# Side-chain chemistry at the surface of an MmcQ/YjbR protein

A surface that mixes exposed hydrophobic side chains with charged groups sets a binder two tasks: to cover the nonpolar area closely, and to compensate the polar groups it takes out of water. A site on an MmcQ/YjbR family DNA-binding protein from Bacteroidota posed this problem for a 72-residue minibinder. Every structure and effect on binding described here was predicted by computation, and none was measured.

Target sequence: MVDVHTFKTLALALPDTEELPHFDRASFRWKKKIFATLRESDSLGMVQLSLTDQDVFCAFDSGQAFYPVPNAWGKGGSTFVNLSLVREDMLADALNCAYQNLISKHTAKGKKK

Starting binder sequence: NPPPPGTIAGRIETLESQIDISIILMAMFLENTADDEDEDEEGKEEDRRKFRIYSNNLISLIAQLLFARANQ

Computed backbone of the complex, before any changes:
Amino acid sequence: MVDVHTFKTLALALPDTEELPHFDRASFRWKKKIFATLRESDSLGMVQLSLTDQDVFCAFDSGQAFYPVPNAWGKGGSTFVNLSLVREDMLADALNCAYQNLISKHTAKGKKK
Amino acid sequence: NPPPPGTIAGRIETLESQIDISIILMAMFLENTADDEDEDEEGKEEDRRKFRIYSNNLISLIAQLLFARANQ
Repeated sequence: MVDVHTFKTLALALPDTEELPHFDRASFRWKKKIFATLRESDSLGMVQLSLTDQDVFCAFDSGQAFYPVPNAWGKGGSTFVNLSLVREDMLADALNCAYQNLISKHTAKGKKK
Repeated sequence: NPPPPGTIAGRIETLESQIDISIILMAMFLENTADDEDEDEEGKEEDRRKFRIYSNNLISLIAQLLFARANQ
């Protein structure tokens, strides 16, 4: 079990990140790009994972703490996090993976390649 | 007290919820791809492919909602 403050602390511990509102949620961003969100009203987190990382996190606990967003979004890597079930170390790892996925995509889409 | 999932009212509520999250995630997708102006053509094509998939999914959900409401 992880509370809202711990989620925010873990997300904001990642370098050069910030929190901004996004609809009825908090968004966690690097260079304006969102890697995670949190709906505080019901403690529903979401992380933007690569498909490989999504498979790992969702398989670890049979999809109870981490599970794909419905429809095409989940097939694209968007992953819900149930803060009532997630272990703090697993959440920290998932947030870092989402952050690294975002940075990796930004670096790859720049002038490099 | 949400309607039971096996009812028309339950299906409408599920569709409304899925449409809401889809709108939020579409906004996020557009925000995350907006400053990729300098990405190569392969990256641009992938973003366009994803946008088409996500847009078609949202259109399908809206059509399903309208059909369900008409049969309520």

The binder presented two helices and an acidic connecting loop to the target. Each mutant was compared with the parent sequence, meaning the best design available at that point. All replacements were made in the binder.

## The central face of helix 1

The first mutant combined S22Y, L25W and D38E. Binder Leu25 had rested on target Met46, Val69 and Trp73, while Ser22 grazed target Trp73 and Asp38 grazed target Lys109 and Gly110. The combination was expected to reduce affinity and was set aside. Tyr22 packed on target Trp73, Glu38 on Lys109, and Trp25 reached additionally to Ser78 and Phe80. However, binder Gln18, Ile21 and Met28 lost contacts, suggesting that the added bulk disturbed the seating of the helix.

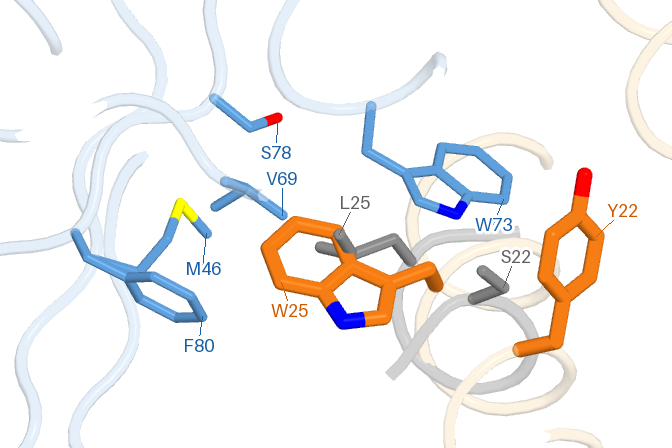
L25W and S22Y beside target Met46, Val69, Trp73, Ser78 and Phe80, with old side chains in gray, new ones in orange and target residues in blue. Only one of the repeated predictions is pictured each time, with dashes for its possible hydrogen bonds; a bond that most other predictions lack is treated as absent in the text.

Q18D replaced a helix 1 glutamine that packed on target Pro70 and hydrogen-bonded to Asn71. It was expected to enhance affinity, and the mutant became the parent sequence. Aspartate kept both interactions, while binder Leu61 took over from Asn57 in packing on target Asn71. A shorter side chain may have made the same contacts at a lower cost in flexibility.

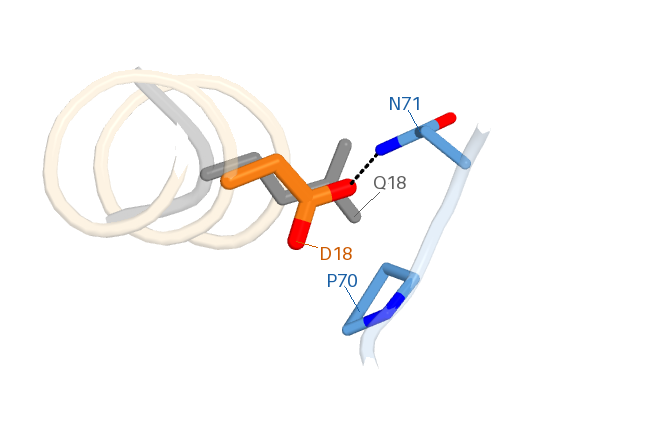
Q18D beside target Pro70 and Asn71.

Binder Met28, which lay against target Ile34, Met46 and Gln48, was changed by M28R. Affinity was expected to stay about the same, so methionine was retained. Arginine packed on Ile34 and Gln48 and hydrogen-bonded to the latter, but left Met46. The polar gain plausibly offset the hydrophobic loss.

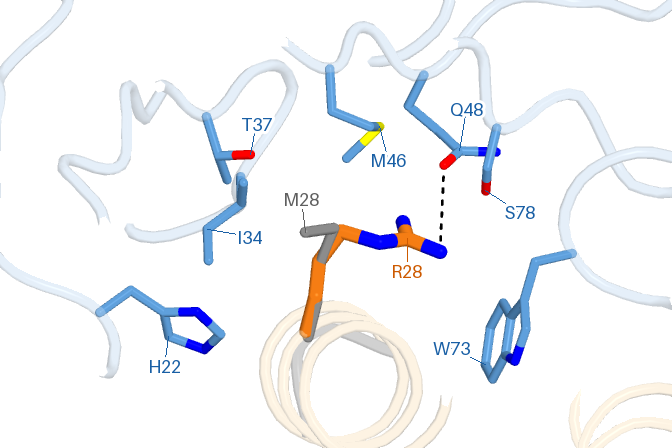
M28R with target Ile34, Met46 and Gln48.

## The end of helix 1 and its hydrophobic neighbours

N32Y, D38A and E39M were introduced together. Binder Asn32 had packed on target Lys33 and Ile34 and hydrogen-bonded to both; in the loop, Asp38 brushed target Lys109 and Glu39 formed a salt bridge with it. A large reduction in affinity was expected, and the mutant was discarded. Tyr32 kept only packing on Lys33, Ala38 made no steady contact, and Met39 touched Lys109 without pairing with its charge. Either set of lost polar interactions could have been responsible.

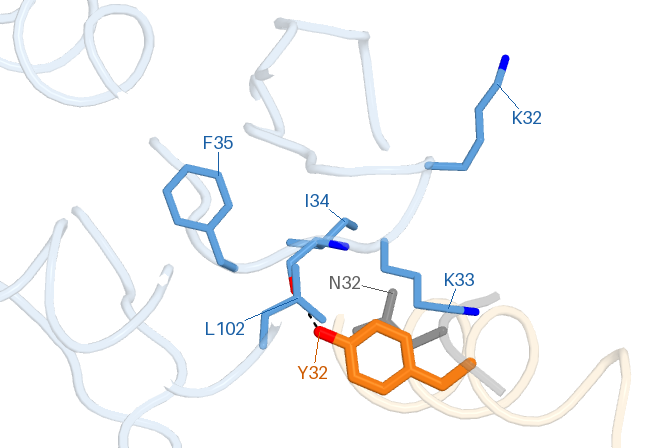
N32Y near target Lys32, Lys33 and Ile34.

L25V shortened the leucine seated on target Met46, Val69 and Trp73. This replacement was expected to reduce affinity and was not kept. Valine no longer reached Val69, and although binder Ser22 gained a hydrogen bond to target Trp73, binder Met28 and Glu31 lost contacts. A short, β-branched residue probably fitted this patch less well, and valine is also a poorer helix former.

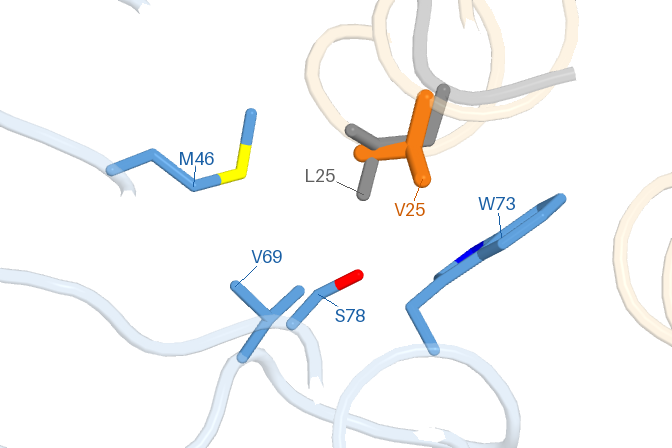
L25V with target Met46, Val69 and Trp73.

The next mutant paired F29M, at a residue packed on target Trp73, with N32E, at the asparagine bonded to target Lys33 and Ile34. It was expected to reduce affinity greatly, leaving the parent sequence in place. Met29 still touched Trp73, but Glu32 kept only packing on Lys33. Unlike asparagine, a carboxylate cannot donate a hydrogen bond, which may have mattered beside the target backbone, although losing the aromatic ring could also have contributed.

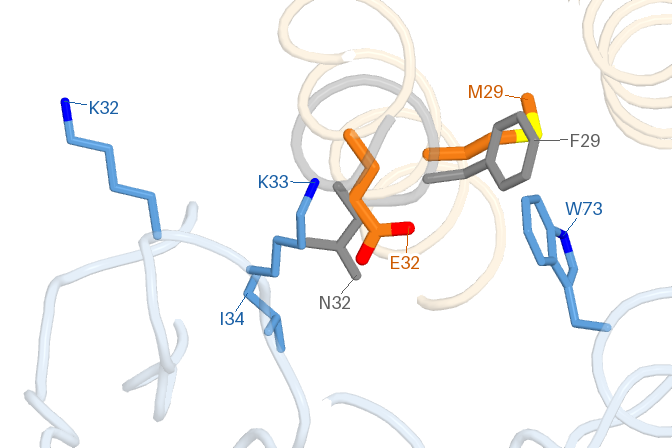
N32E and F29M with target Lys33, Ile34 and Trp73.

L25W, A27Y and M28K altered the leucine on target Met46, Val69 and Trp73, an alanine on Phe23, and the methionine on Ile34, Met46 and Gln48. Here the expected loss of affinity was large, and none was adopted. Trp25 spread to target Arg25, Ser78 and Phe80, hydrogen-bonding to Ser78; Tyr27 stayed on Phe23, and Lys28 bonded to Gln48. These added contacts did not explain the result, though crowding or partial burial of the lysine charge might have.

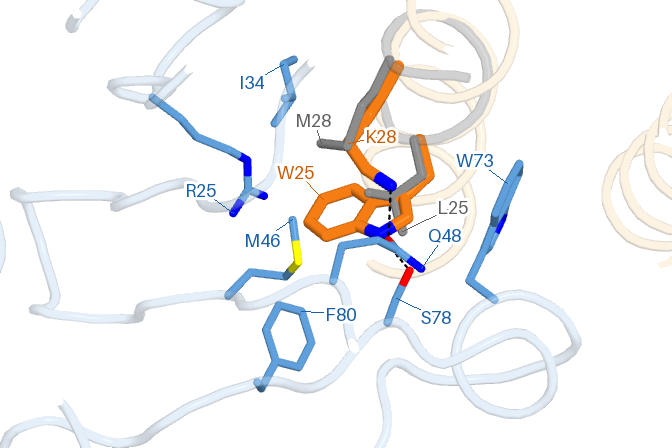
L25W and M28K among target Arg25, Ile34, Met46, Gln48, Trp73, Ser78 and Phe80.

## The acidic loop, helix 2 and the adjoining contacts

M26L, E39D and L61V touched three regions: helix 1 at target Trp73, the loop's salt bridge to Lys109, and helix 2 at Asn71. Together they were expected to reduce affinity, and the parent sequence stood. Leu26 and Asp39 preserved their predecessors' interactions, whereas Val61 scarcely reached Asn71. Thinner packing there was one possible cause, as was the lost hydrogen bond between binder Glu31 and target His22.

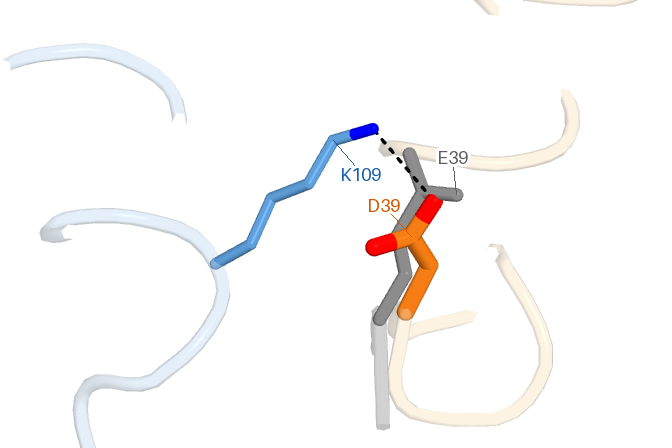
E39D beside target Lys109.

D18S, S22T and M28L changed the aspartate on target Pro70 and Asn71, the serine skimming Trp73, and the methionine on Ile34, Met46 and Gln48. The mutant was expected to reduce affinity sharply and was dropped. Thr22 packed on Trp73, but Leu28 missed Met46 and Ser18 had no persistent partner. Since M28R had given up Met46 without a predicted penalty, disengagement at position 18 was a reasonable, though unisolated, suspect.

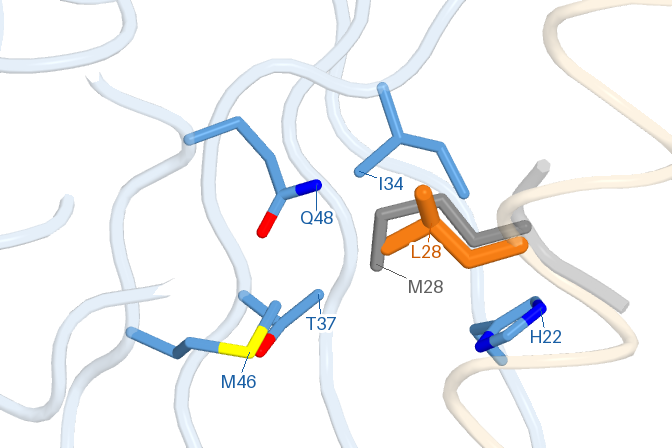
M28L with target Ile34, Met46 and Gln48.

L61Y alone enlarged the helix 2 residue that lay on target Asn71. Affinity was expected to fall steeply, so leucine remained. Tyrosine still packed on Asn71, but the hydrogen bond from binder Asp18 to that residue disappeared. The ring may have crowded a corner where both binder helices met the target.

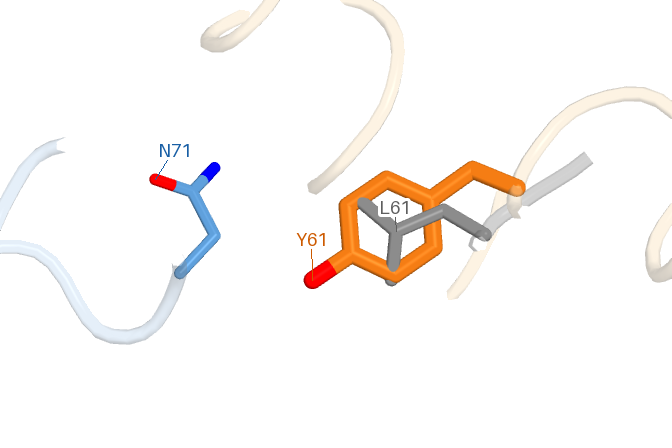
L61Y beside target Asn71.

D36E, D38N and Y54W came next. In the loop, Asp36 had formed a salt bridge with target Lys109 and Asp38 had grazed it, while Tyr54 of helix 2 covered target Ala72 and Trp73. The set was expected to reduce affinity substantially and was rejected. Trp54 kept the same partners and Asn38 remained marginal, but Glu36 lost steady contact. Conserving the charge had not conserved the salt bridge, and the larger ring may also have shifted helix 2, since binder Leu61 left target Asn71.

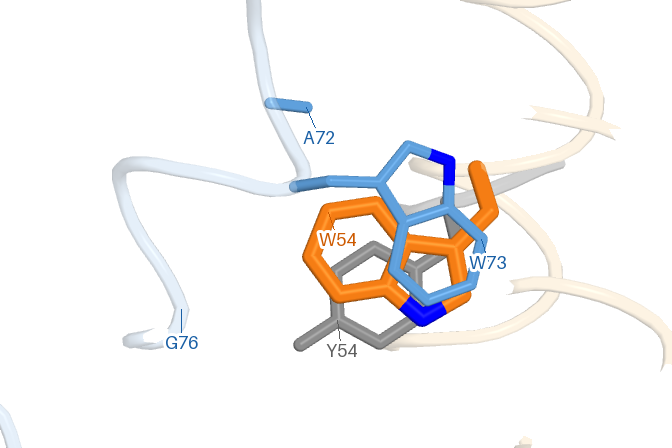
Y54W with target Ala72, Trp73 and Gly76.

S22K and N32V replaced the serine at the edge of target Trp73 and the asparagine bonded to Lys33 and Ile34. With a large reduction in affinity expected, this mutant was also abandoned. No reliable binding geometry emerged, so its contacts could not be interpreted. Valine has no side-chain hydrogen-bonding group, but the lysine could not be excluded as a cause.

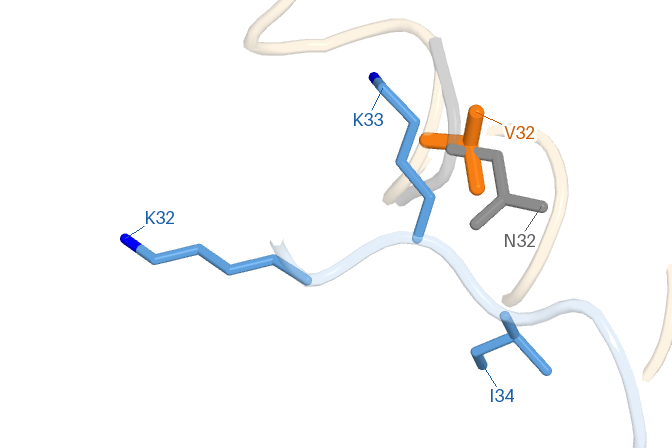
N32V, laid onto the earlier design's pose, near target Lys32, Lys33 and Ile34.

## Around His22 and Phe23, and along the rim

Binder Ile24 packed on target Phe23 and Arg25, and I24F put an aromatic ring in its place. The replacement was expected to reduce affinity and was not carried forward. Phe24 kept both partners and added a backbone hydrogen bond to target His22. The contacts offered no clear explanation; the ring may simply have been too large for the space.

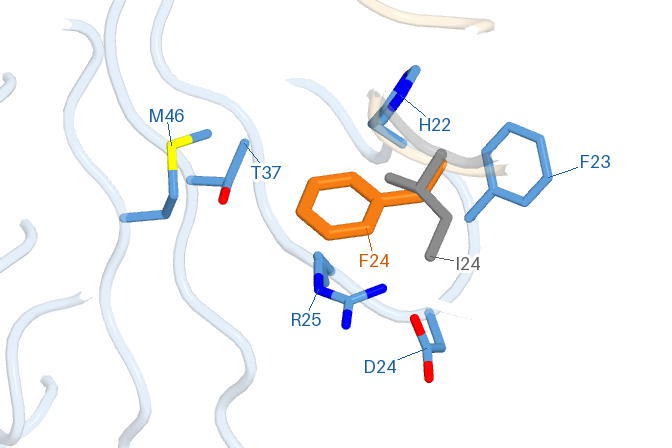
I24F with target His22, Phe23 and Arg25.

D18Y exchanged the aspartate that packed on target Pro70 and bonded to Asn71. Little change in affinity was expected, and aspartate stayed. Tyrosine retained the Pro70 contact without the hydrogen bond, and binder Leu61 left Asn71. Aromatic rings pack well on proline, which perhaps compensated. That hydrogen bond thus appeared dispensable, and its loss was unlikely to explain L61Y fully.

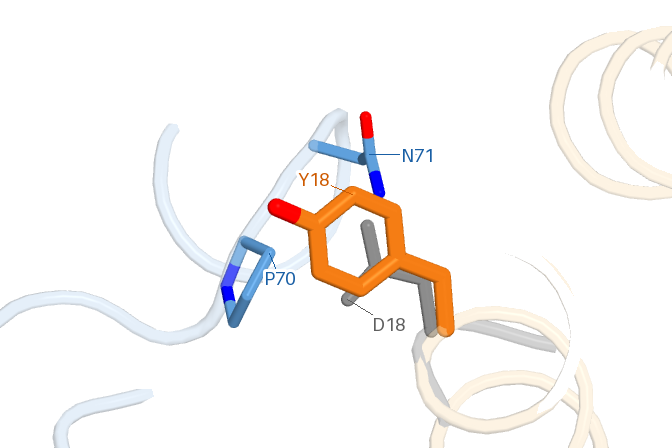
D18Y beside target Pro70 and Asn71.

L25I, D35N and D36P involved the leucine on target Met46, Val69 and Trp73, a loop aspartate just touching Lys32, and the aspartate paired with Lys109. They were expected to reduce affinity, so the parent sequence was kept. Ile25 reached the same residues as leucine and Asn35 remained peripheral, but Pro36 had no steady contact. Removing acidic groups near the target's lysines probably contributed, although β-branching at position 25 may have done so too.

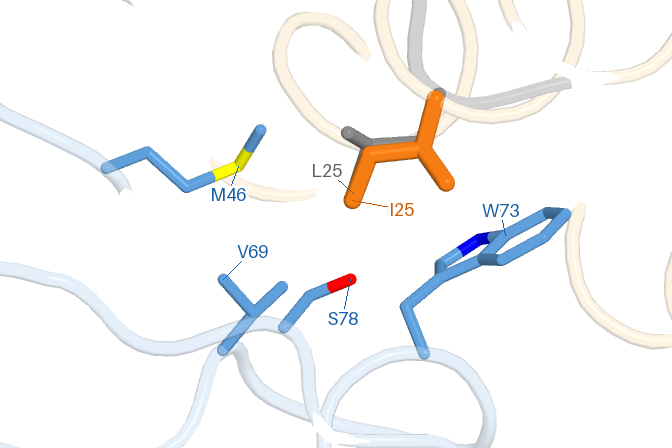
L25I with target Met46, Val69 and Trp73.

Near the end of helix 1, E31Y removed a glutamate that hydrogen-bonded to target His22 and formed a salt bridge with Arg29. Lower affinity was expected, and glutamate was retained. Tyrosine packed on His22 but made neither polar interaction, suggesting that ring packing was a poor substitute for a carboxylate beside this arginine.

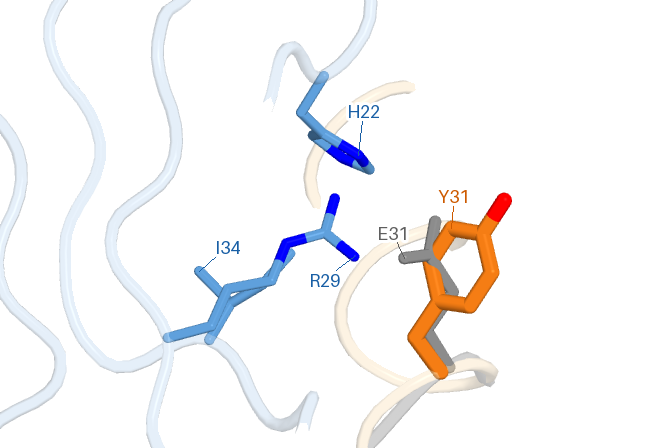
E31Y with target His22, Arg29 and Ile34.

I24V and E39I changed the isoleucine on target Phe23 and Arg25 and the glutamate paired with Lys109. The pair was expected to enhance affinity and gave a new parent sequence. Val24 kept its packing and gained a backbone hydrogen bond to target His22, while binder Asp20 paired with target Arg25 and binder Ile23 met Phe23. Ile39 only brushed target Lys105 and Lys109, and the salt bridges to Lys109 were lost. The smaller valine may have let the helix settle better, but it was never tested alone, and I24F had gained those same contacts without predicted benefit.

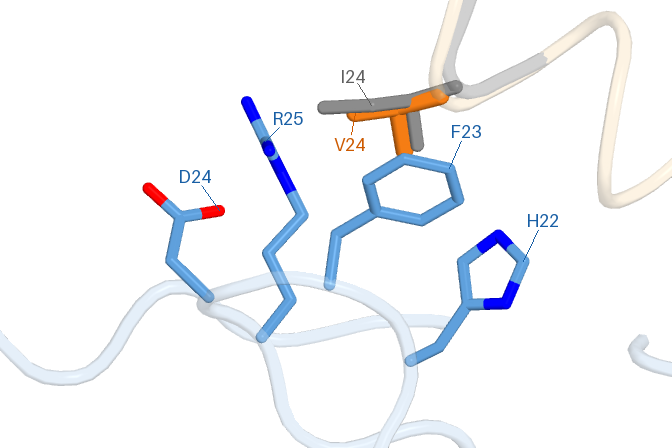
I24V with target His22, Phe23 and Arg25.

A27G, I39E and N57D were then made in this background. Ala27 had packed on target Phe23, Ile39 had barely met Lys105 and Lys109, and Asn57 of helix 2 had packed on Ala72 and bonded to its backbone. This mutant was expected to enhance affinity and became the parent sequence. Gly27 only skimmed target His22 and Phe23, and Asp57 kept the packing without the hydrogen bond. Binder Glu39 and Asp36 both regained salt bridges to target Lys109. Restored charge pairing was a plausible reason, though the three effects could not be separated.

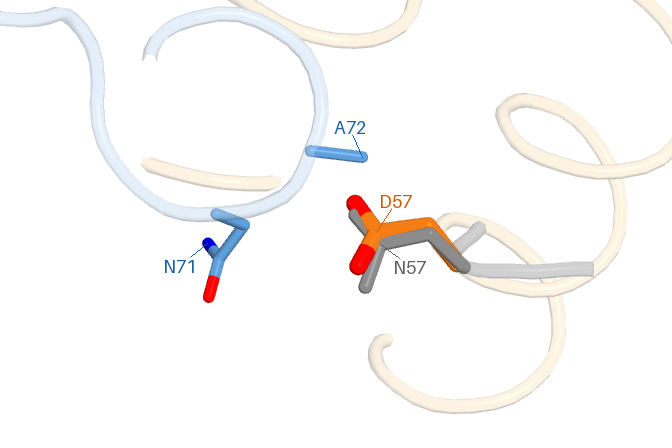
N57D beside target Asn71 and Ala72.

T14I, M28R and D40S altered a threonine with no steady target contact, the methionine now on target Ile34 and Gln48, and a loop aspartate grazing Lys112. The combination was expected to reduce affinity severely and was not adopted. No dependable pose was obtained. Because M28R alone had been neutral in an earlier parent, the cause may have lain in the other replacements or in the changed background.

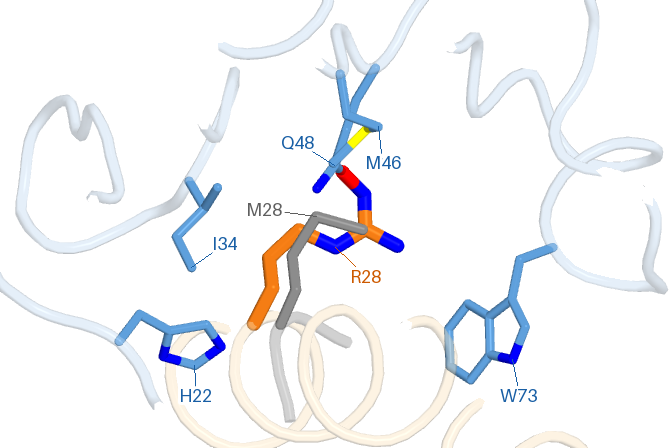
M28R with target His22, Ile34, Met46, Gln48 and Trp73.

## The interface as a whole

The best design was the mutant produced by A27G, I39E and N57D. It differed from the start by Q18D, I24V, A27G and N57D, position 39 having returned to glutamate. Its interface was predicted with confidence, and its affinity was expected to be greatly enhanced over that of the starting binder.

Final binder sequence: NPPPPGTIAGRIETLESDIDISIVLMGMFLENTADDEDEDEEGKEEDRRKFRIYSNDLISLIAQLLFARANQ

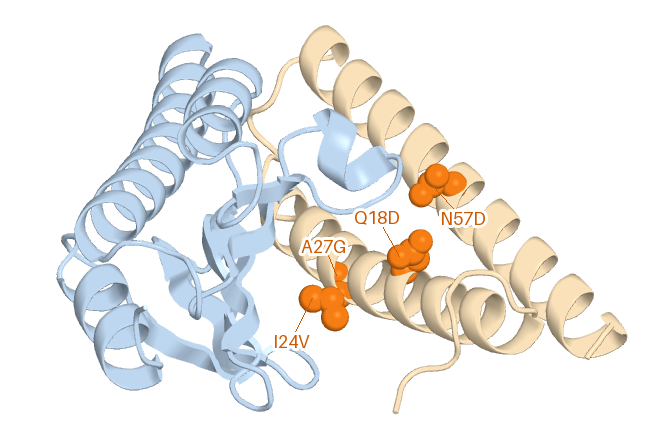
The final complex, with the target in pale blue, the binder in pale orange and the side chains that differ from the start as orange spheres.

The predictions favored a closely fitted hydrophobic centre. Binder Leu25 suited target Met46, Val69 and Trp73 better than valine did, and no mutant carrying isoleucine or tryptophan there improved on its parent. Around it, binder Ile21 covered target Val69 and Phe80, and binder Met26, Phe29 and Tyr54 surrounded target Trp73. Position 28 accepted a long, flexible methionine or, in one background, arginine. The preferred design had small residues at positions 24 and 27, facing target Phe23, and leucine at 61, against target Asn71.

At the rim, the predictions favored aspartate or tyrosine at binder position 18 against target Pro70, glutamate at 31 opposite target Arg29, and aspartates or glutamates in the loop, specifically Asp36 and Glu39, near target Lys109. Asparagine at 32, bonded to the target backbone, appeared worth preserving, although it was only ever replaced in combination. The changes to avoid were aromatic replacements at positions 24, 31 and 61, and bulk added merely to touch more of the target, since extra contacts repeatedly accompanied lower predicted affinity.